# Side-chain swaps in a minibinder against Bacteroidota RimI

A tryptophan, the only one in the target, lay on a helix at the site examined here, among other aromatic residues and near a lysine-bearing loop. The target was ribosomal protein S18 acetylase RimI from Bacteroidota, and the binder was a helical design of 64 residues.

Target sequence: MFLQERNKMEKIQVTKVTLADAQEILQYVIEFRKVLFPMLDPVKVPGDLANFNEVYINNPKGVFLQARDEQGNLIGVIGMMEYDHRFPYLDYSQYTTVEVARLFVEPAYRRKKIAQLLVDELKKVAIDKGINMLYLHTHPFLTGAFEFWQKQGFRLIKDAEEGGFSTLHMEHPL

Starting binder: KLSYADAIDDPEFKRQMAAFRKLNAQFAADVPSLSGGEAPRRFEALLQIFEMILVLYHDNEPDN

The predicted pose of the binder on its target:
Amino acid sequence: MFLQERNKMEKIQVTKVTLADAQEILQYVIEFRKVLFPMLDPVKVPGDLANFNEVYINNPKGVFLQARDEQGNLIGVIGMMEYDHRFPYLDYSQYTTVEVARLFVEPAYRRKKIAQLLVDELKKVAIDKGINMLYLHTHPFLTGAFEFWQKQGFRLIKDAEEGGFSTLHMEHPL
Amino acid sequence: KLSYADAIDDPEFKRQMAAFRKLNAQFAADVPSLSGGEAPRRFEALLQIFEMILVLYHDNEPDN
Repeated sequence: MFLQERNKMEKIQVTKVTLADAQEILQYVIEFRKVLFPMLDPVKVPGDLANFNEVYINNPKGVFLQARDEQGNLIGVIGMMEYDHRFPYLDYSQYTTVEVARLFVEPAYRRKKIAQLLVDELKKVAIDKGINMLYLHTHPFLTGAFEFWQKQGFRLIKDAEEGGFSTLHMEHPL
Repeated sequence: KLSYADAIDDPEFKRQMAAFRKLNAQFAADVPSLSGGEAPRRFEALLQIFEMILVLYHDNEPDN
């Protein structure tokens, strides 16, 4: 065993997904969905994924970020998209708001804080685009999910039921 | 791709994945009776739950 190999730190590169990357990234996101939900009609893809280029790449308020190791292997993703104001009990009319979505980190990859790195890079891109409010929702079923987003600077604004699940609506002013 | 999840030997991860699999199985049983908008919203919630289980597992790993 070479001592240099034991001391080498794996570098993680976070970049914007471009049109050239989009097909690979979309297939990555769709493929794990198929494994989890084999009972689904494969043609019923969520609207943001069905319109991936329009939502994340060609929309000025959108972005999709990819994290890759030194070998170019995809190890995580996160996205933000223009907020659609679909919840009548929330009012973001005074903000330029995006919804954070599609945070995923490969479980085989063992570097701590990849998700935090992705969120931090997303905030930088959002600020550069003139966005001043981040929105997301999470579910209290998961022990620790609420605390994870609080560590990222999000705060609870509403606890409601959506689609049969208790839903925590969270925001982060920028 | 998700077979690596079965190989993870972490008690909290295993507990969360067991709970997720039960929830997912209940959803699969419910799908035929859901109205048009309910199924897509539940699918998105379950996917988000799975994604967060993975995130929380990595958040708890030691520094490299």

All structures and effects of sequence changes were inferred by computation, not measured. Each variant was made from, and compared with, the best design up to that point, termed the working design.

## 1. p.Leu46Met

The p.Leu46Met swap was predicted to be inconsequential. It exchanged one hydrophobic side chain for another in binder helix 3. Neither version could be placed reliably on the target, and the starting design was kept.

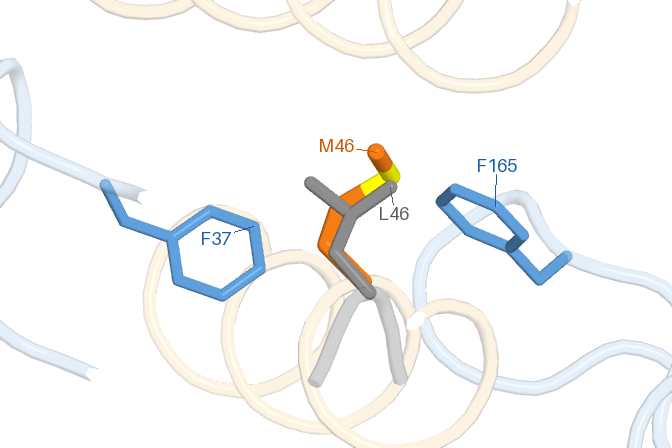
The p.Leu46Met swap, with the old side chain in gray, the new one in orange, and target Phe37 and Phe165 in blue. Here and below, any dashes link polar atoms that lie close in one sampled model; the description keeps to bonds found in a majority of the models.

## 2. p.Leu47Pro + p.Glu51Gln

For p.Leu47Pro + p.Glu51Gln, predicted binding deteriorated. Proline may have disrupted helix 3, but there were no dependable contacts to compare, and its effect could not be separated from the loss of charge at position 51.

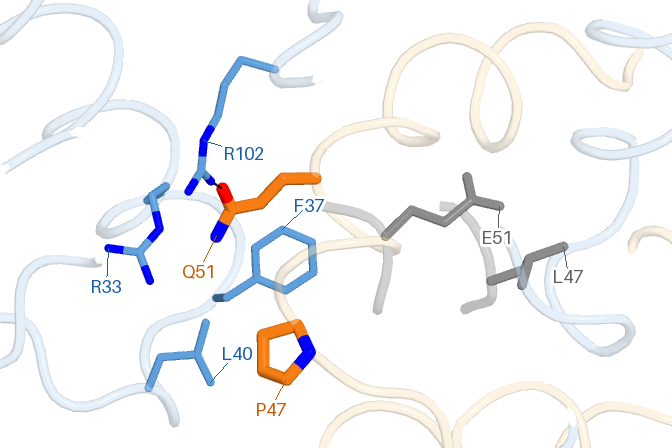
The p.Leu47Pro + p.Glu51Gln swaps with target Arg33, Phe37, Leu40 and Arg102, the old binder laid onto the new pose.

## 3. p.Glu51Lys

With p.Glu51Lys, the binder was expected to bind less avidly. The swap reversed a charge on helix 3, but the binder's placement remained too uncertain for contacts to explain the decline.

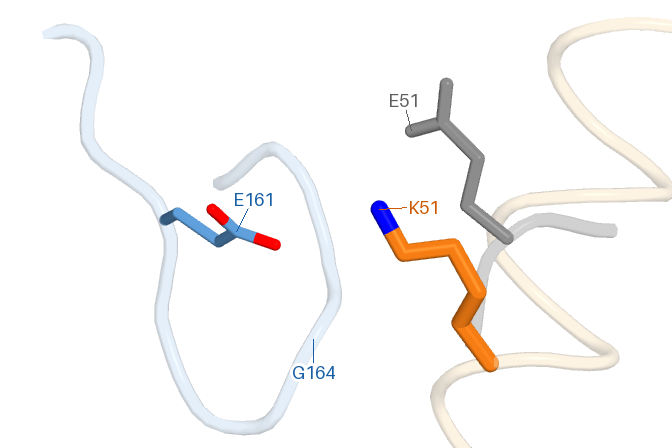
The p.Glu51Lys swap with target Glu161 and Gly164, the old binder laid onto the new pose.

## 4. p.Arg42His

In the presence of p.Arg42His, modelled binding appeared diminished. A long cationic side chain on helix 3 became a shorter, mostly neutral ring. Again, no trustworthy interface was available to interpret.

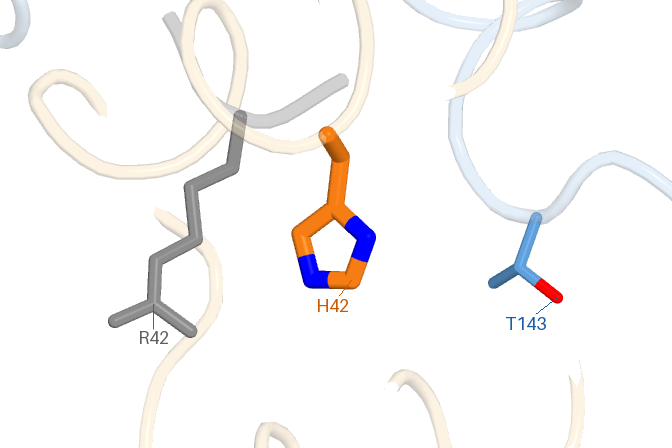
The p.Arg42His swap with target Thr143, the old binder laid onto the new pose.

## 5. p.His58Asp + p.Asn60Lys

The computed verdict on p.His58Asp + p.Asn60Lys was strongly beneficial, and this variant became the working design. A well-defined complex emerged, in which binder Asp58, late in helix 3, rested against target Val105, Lys113 and Ile114. Its side chain hydrogen-bonded to the target backbone from Lys112 through Ala115, and its own backbone bonded to that of Lys113.

There a target loop entered a helix, an arrangement whose exposed backbone NH groups typically suit a carboxylate. Binder Lys60, in the following loop, lay against target Arg111 despite their like charges. Asp58 therefore seemed the likelier contributor, although neither swap was tested alone.

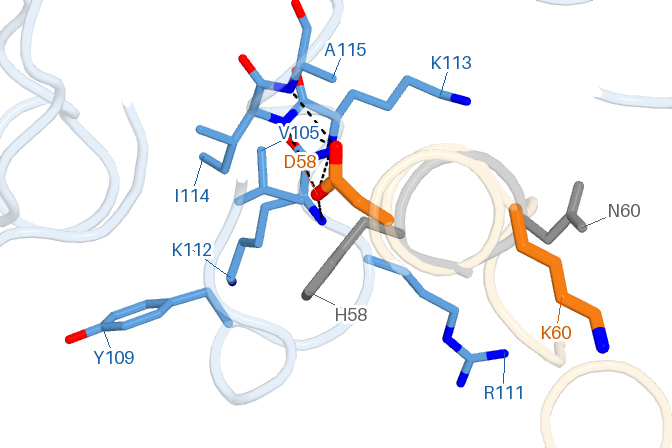
The p.His58Asp + p.Asn60Lys swaps with target Val105, Tyr109 and Arg111 through Ala115.

## 6. p.Asp10Glu + p.Ile53Met

For p.Asp10Glu + p.Ile53Met, predicted binding deteriorated sharply. Binder loop residue Asp10 had only grazed target Arg111, whereas Ile53 in helix 3 had packed against target Leu142. The variant lost its defined placement. Methionine may have fitted poorly where a branched side chain had sat, but the two effects were not separated.

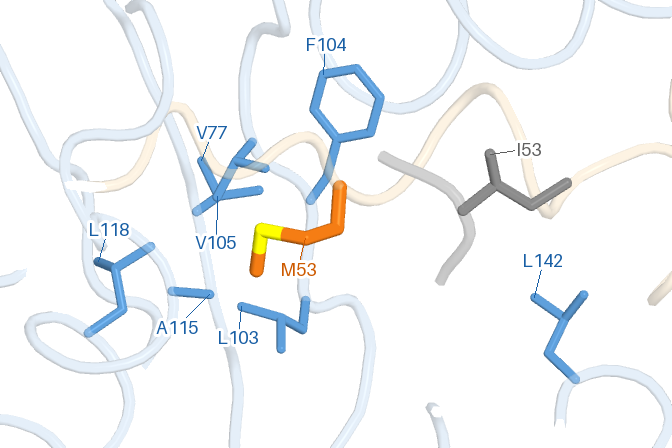
The p.Ile53Met swap with target Leu103, Phe104, Val105 and Leu142, the variant laid onto the earlier pose.

## 7. p.Asp59Glu

With p.Asp59Glu, the binder was predicted to hold the target less tightly. Asp59 in helix 3 had formed salt bridges with target Lys113 and Lys151. Glutamate still touched target Lys113 and Phe148 and gained a hydrogen bond to the Gln116 backbone, but lost both bridges. The extra methylene apparently carried the charge out of position.

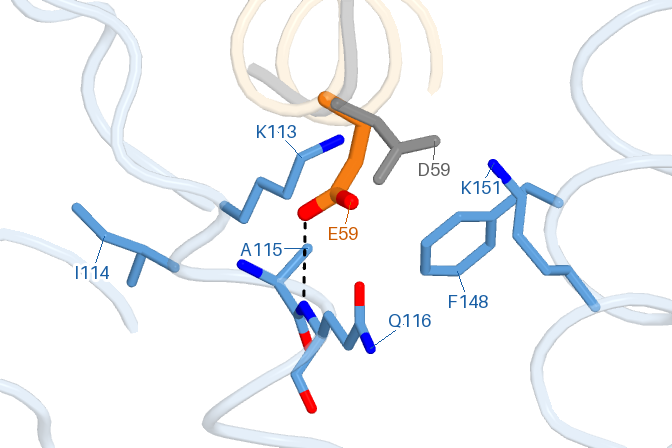
The p.Asp59Glu swap with target Lys113, Gln116, Phe148 and Lys151.

## 8. p.Pro40Asp

In the presence of p.Pro40Asp, modelled binding appeared enhanced, and the swap was carried forward. Early in helix 3, proline had merely brushed target Val43, whereas aspartate packed against target Lys44 and formed a salt bridge with it. This pairing plausibly supplied the gain. Elsewhere, binder Lys60 no longer crowded the charge of target Arg111, and binder Asp58 lost its bond to target Lys112.

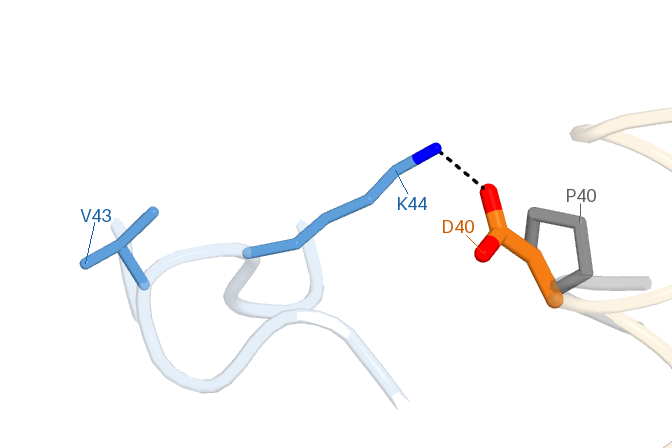
The p.Pro40Asp swap with target Val43 and Lys44.

## 9. p.Leu2Pro + p.Asp58Glu

The p.Leu2Pro + p.Asp58Glu pair was computed to make little difference and was not retained. In the binder's opening loop, proline kept leucine's contact with target Val35 but not with Leu36. Binder Glu58 lost the backbone-to-backbone bond yet preserved side-chain hydrogen bonds to the backbone of target Lys113, Ile114 and Ala115, suggesting that either acid could serve there.

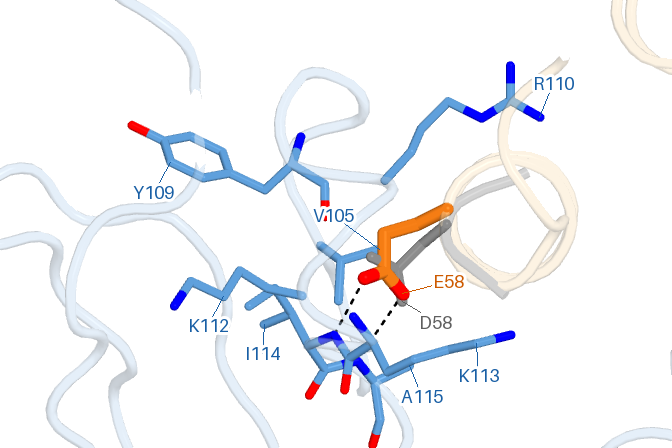
The p.Asp58Glu swap with target Val105 and Lys112 through Ala115.

## 10. p.Asp40Glu + p.Glu44Tyr

For p.Asp40Glu + p.Glu44Tyr, predicted binding declined. Binder Glu40 lost the salt bridge to target Lys44 and only skimmed Pro46 and Gly47. A turn further along helix 3, Tyr44 leaned on target His137 in place of glutamate's bridges to target Arg33 and Arg102. Either loss of charge pairing could have been responsible.

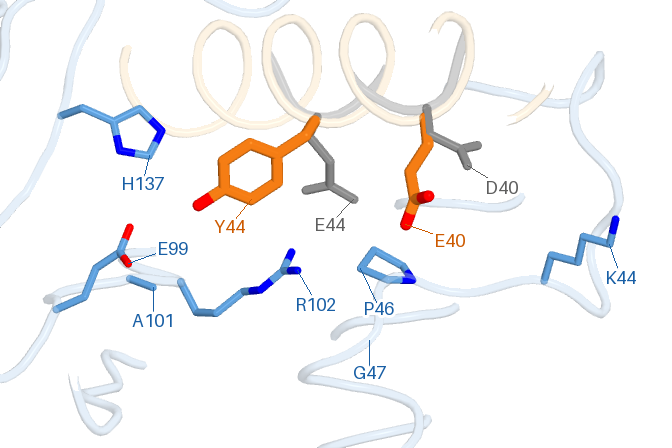
The p.Asp40Glu + p.Glu44Tyr swaps with target Lys44, Pro46, Gly47, Arg102 and His137.

## 11. p.Val55Trp

With p.Val55Trp, the binder was expected to bind far less avidly. Val55 in helix 3 had nestled against target Leu103, Ala115 and Phe148. The indole additionally reached target Val105, Ala145 and Trp149, while binder Met52 lost its contact with Trp149. The wider reach probably reflected crowding in a space better suited to valine.

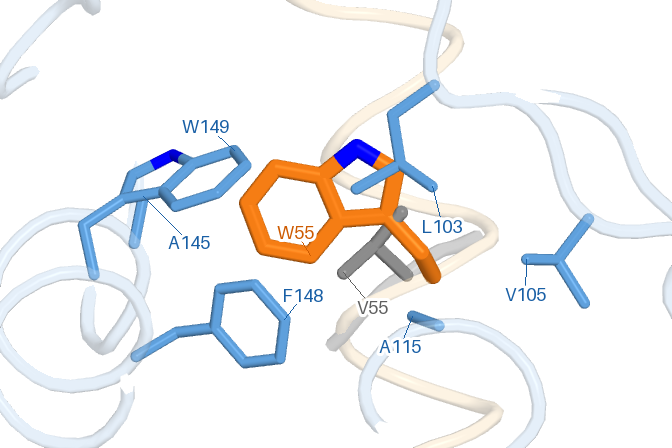
The p.Val55Trp swap with target Leu103, Val105, Ala115, Ala145, Phe148 and Trp149.

## 12. p.Gln48Tyr

In the presence of p.Gln48Tyr, computed binding appeared diminished. Gln48 in helix 3 had hydrogen-bonded to target His139, whereas tyrosine bonded to target Thr138 and Trp149. Binder Gln16 and Ala19 lost contact with target Leu142 and Phe141, respectively, and binder Asp58 lost its backbone-to-backbone bond. Accommodating the ring may thus have loosened the interface elsewhere.

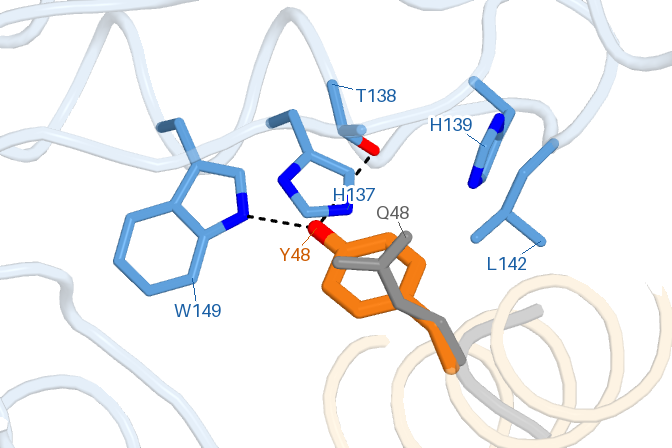
The p.Gln48Tyr swap with target Thr138, His139, Leu142 and Trp149.

## 13. p.Lys1Ser + p.Phe43Ala

The p.Lys1Ser + p.Phe43Ala variant was predicted to be beneficial and became the working design. The binder's first residue made only glancing contact in either form. In helix 3, Phe43 had touched target Arg33, Phe37 and Leu40, of which alanine kept only Phe37.

In binder helix 2, Phe27 gained contact with target Phe37, Val31 reached target Met39, and Phe20 moved from target Phe37 to Leu36. Removing the ring may have let that helix settle against the target, although p.Phe43Ala was not tested alone.

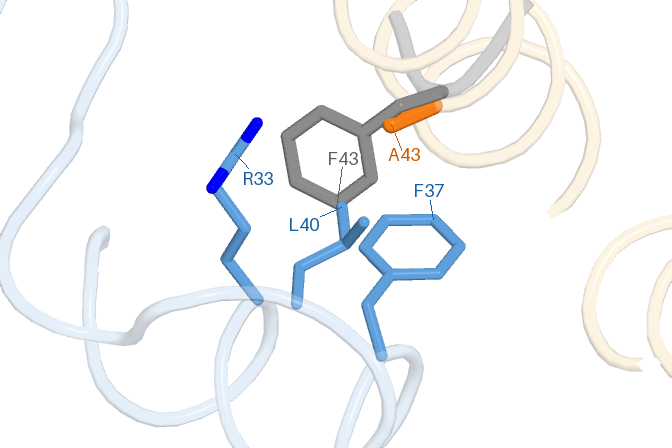
The p.Phe43Ala swap with target Arg33, Phe37 and Leu40.

## 14. p.Ser1Met + p.Asp58Met

For p.Ser1Met + p.Asp58Met, modelled binding deteriorated. Binder residue 1 still scarcely reached target Val35. Binder Met58 lay along target Val105, Glu106, Pro107, Tyr109 and Arg110 without aspartate's hydrogen bonds, and binder Asp63 lost its salt bridge to target Arg111. Nonpolar packing seemed a poor substitute for the carboxylate.

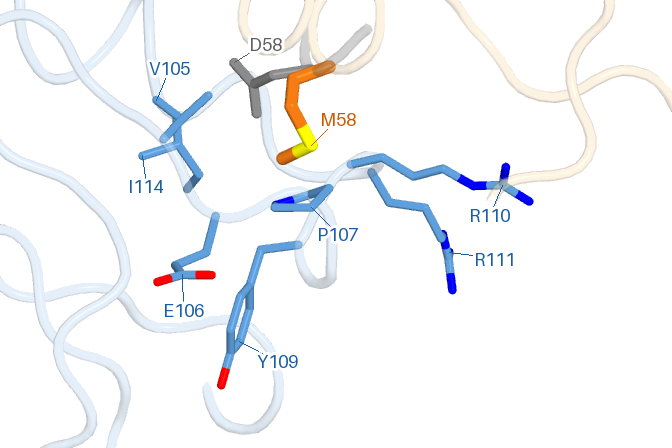
The p.Asp58Met swap with target Val105, Glu106, Pro107, Tyr109 and Arg110.

## 15. p.Ile53Val + p.Asp58Pro

With p.Ile53Val + p.Asp58Pro, the binder was predicted to bind far more weakly. The shorter Val53 hardly reached target Leu142, and Pro58 only skirted target Arg110 through Lys112. The binder shifted, and its Gln16 and Leu56 also left target Leu142. Proline, lacking both a carboxylate and a backbone NH, probably undid the hydrogen-bond network, though reduced packing at position 53 may have contributed.

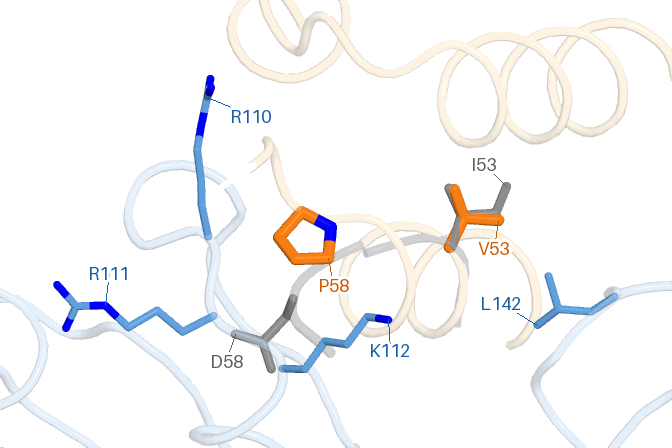
The p.Ile53Val + p.Asp58Pro swaps with target Arg110 through Lys112 and Leu142, the old binder laid onto the new pose.

## 16. p.Tyr4Met + p.Leu46Val

In the presence of p.Tyr4Met + p.Leu46Val, predicted binding appeared essentially unaffected, and neither swap was kept. In helix 1, residue 4 moved from target Pro107 to Ala108, while binder Ala5 took up the Pro107 contact. Binder Val46 met target Phe37 as leucine had, so both positions seemed tolerant.

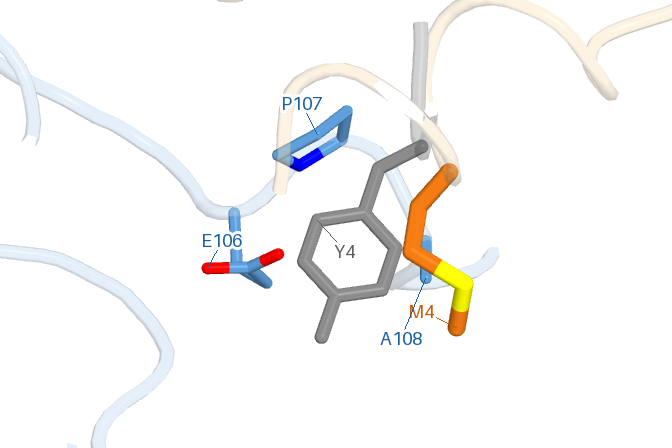
The p.Tyr4Met swap with target Glu106, Pro107 and Ala108.

## 17. p.Phe20Arg

The computed verdict on p.Phe20Arg was severely detrimental. Phe20 in helix 2 had rested on target Leu36, and with arginine the binder could no longer be placed reliably. A charge at this nonpolar position may have disturbed the interface, the binder's own fold, or both.

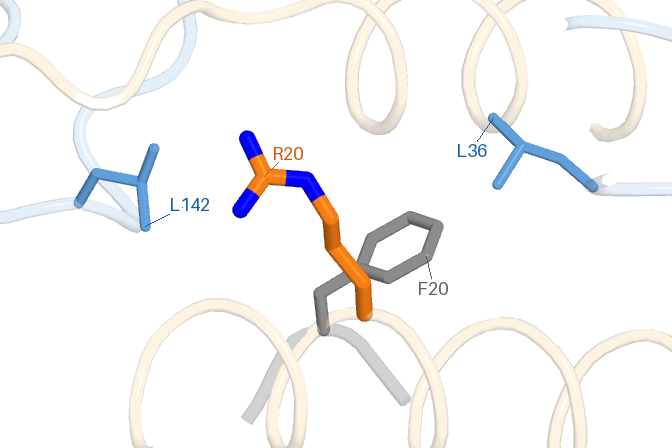
The p.Phe20Arg swap with target Leu36 and Leu142, the variant laid onto the earlier pose.

## Final design and target preferences

The best design overall was variant 13, which carried p.Lys1Ser + p.Pro40Asp + p.Phe43Ala + p.His58Asp + p.Asn60Lys. It was predicted to bind far better than the start, through a confidently modelled interface.

Final binder: SLSYADAIDDPEFKRQMAAFRKLNAQFAADVPSLSGGEADRRAEALLQIFEMILVLYDDKEPDN

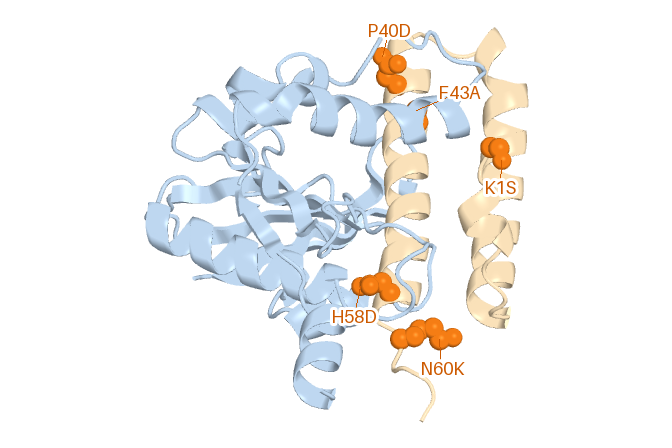
The final complex, with the target in pale blue, the binder in pale orange, and side chains that differed from the start as orange spheres.

The predictions favored a binder with acids at both ends of helix 3. At one end, aspartate or apparently glutamate at position 58 met the backbone of target Lys113 through Ala115, and aspartate at 59 bridged target Lys113 and Lys151. At the other, binder Asp40 paired with target Lys44, and binder Glu44 with target Arg33 and Arg102.

Between these ends, the favored side chains were of moderate size: binder Gln48 bonded to target His139, while the nonpolar Met52, Ile53 and Val55 met target Trp149, Leu142 and Phe148, respectively. Binder Phe20, Phe27 and Val31 covered the hydrophobic target patch of Leu36, Phe37, Met39 and Leu40, alongside a small residue at binder position 43.

The predictions disfavored bulky aromatics at binder positions 48 and 55, arginine at 20 and a longer acid at 59. On the less direct evidence of paired swaps, they also argued against replacing Ile53 or removing the carboxylate at 44 or 58.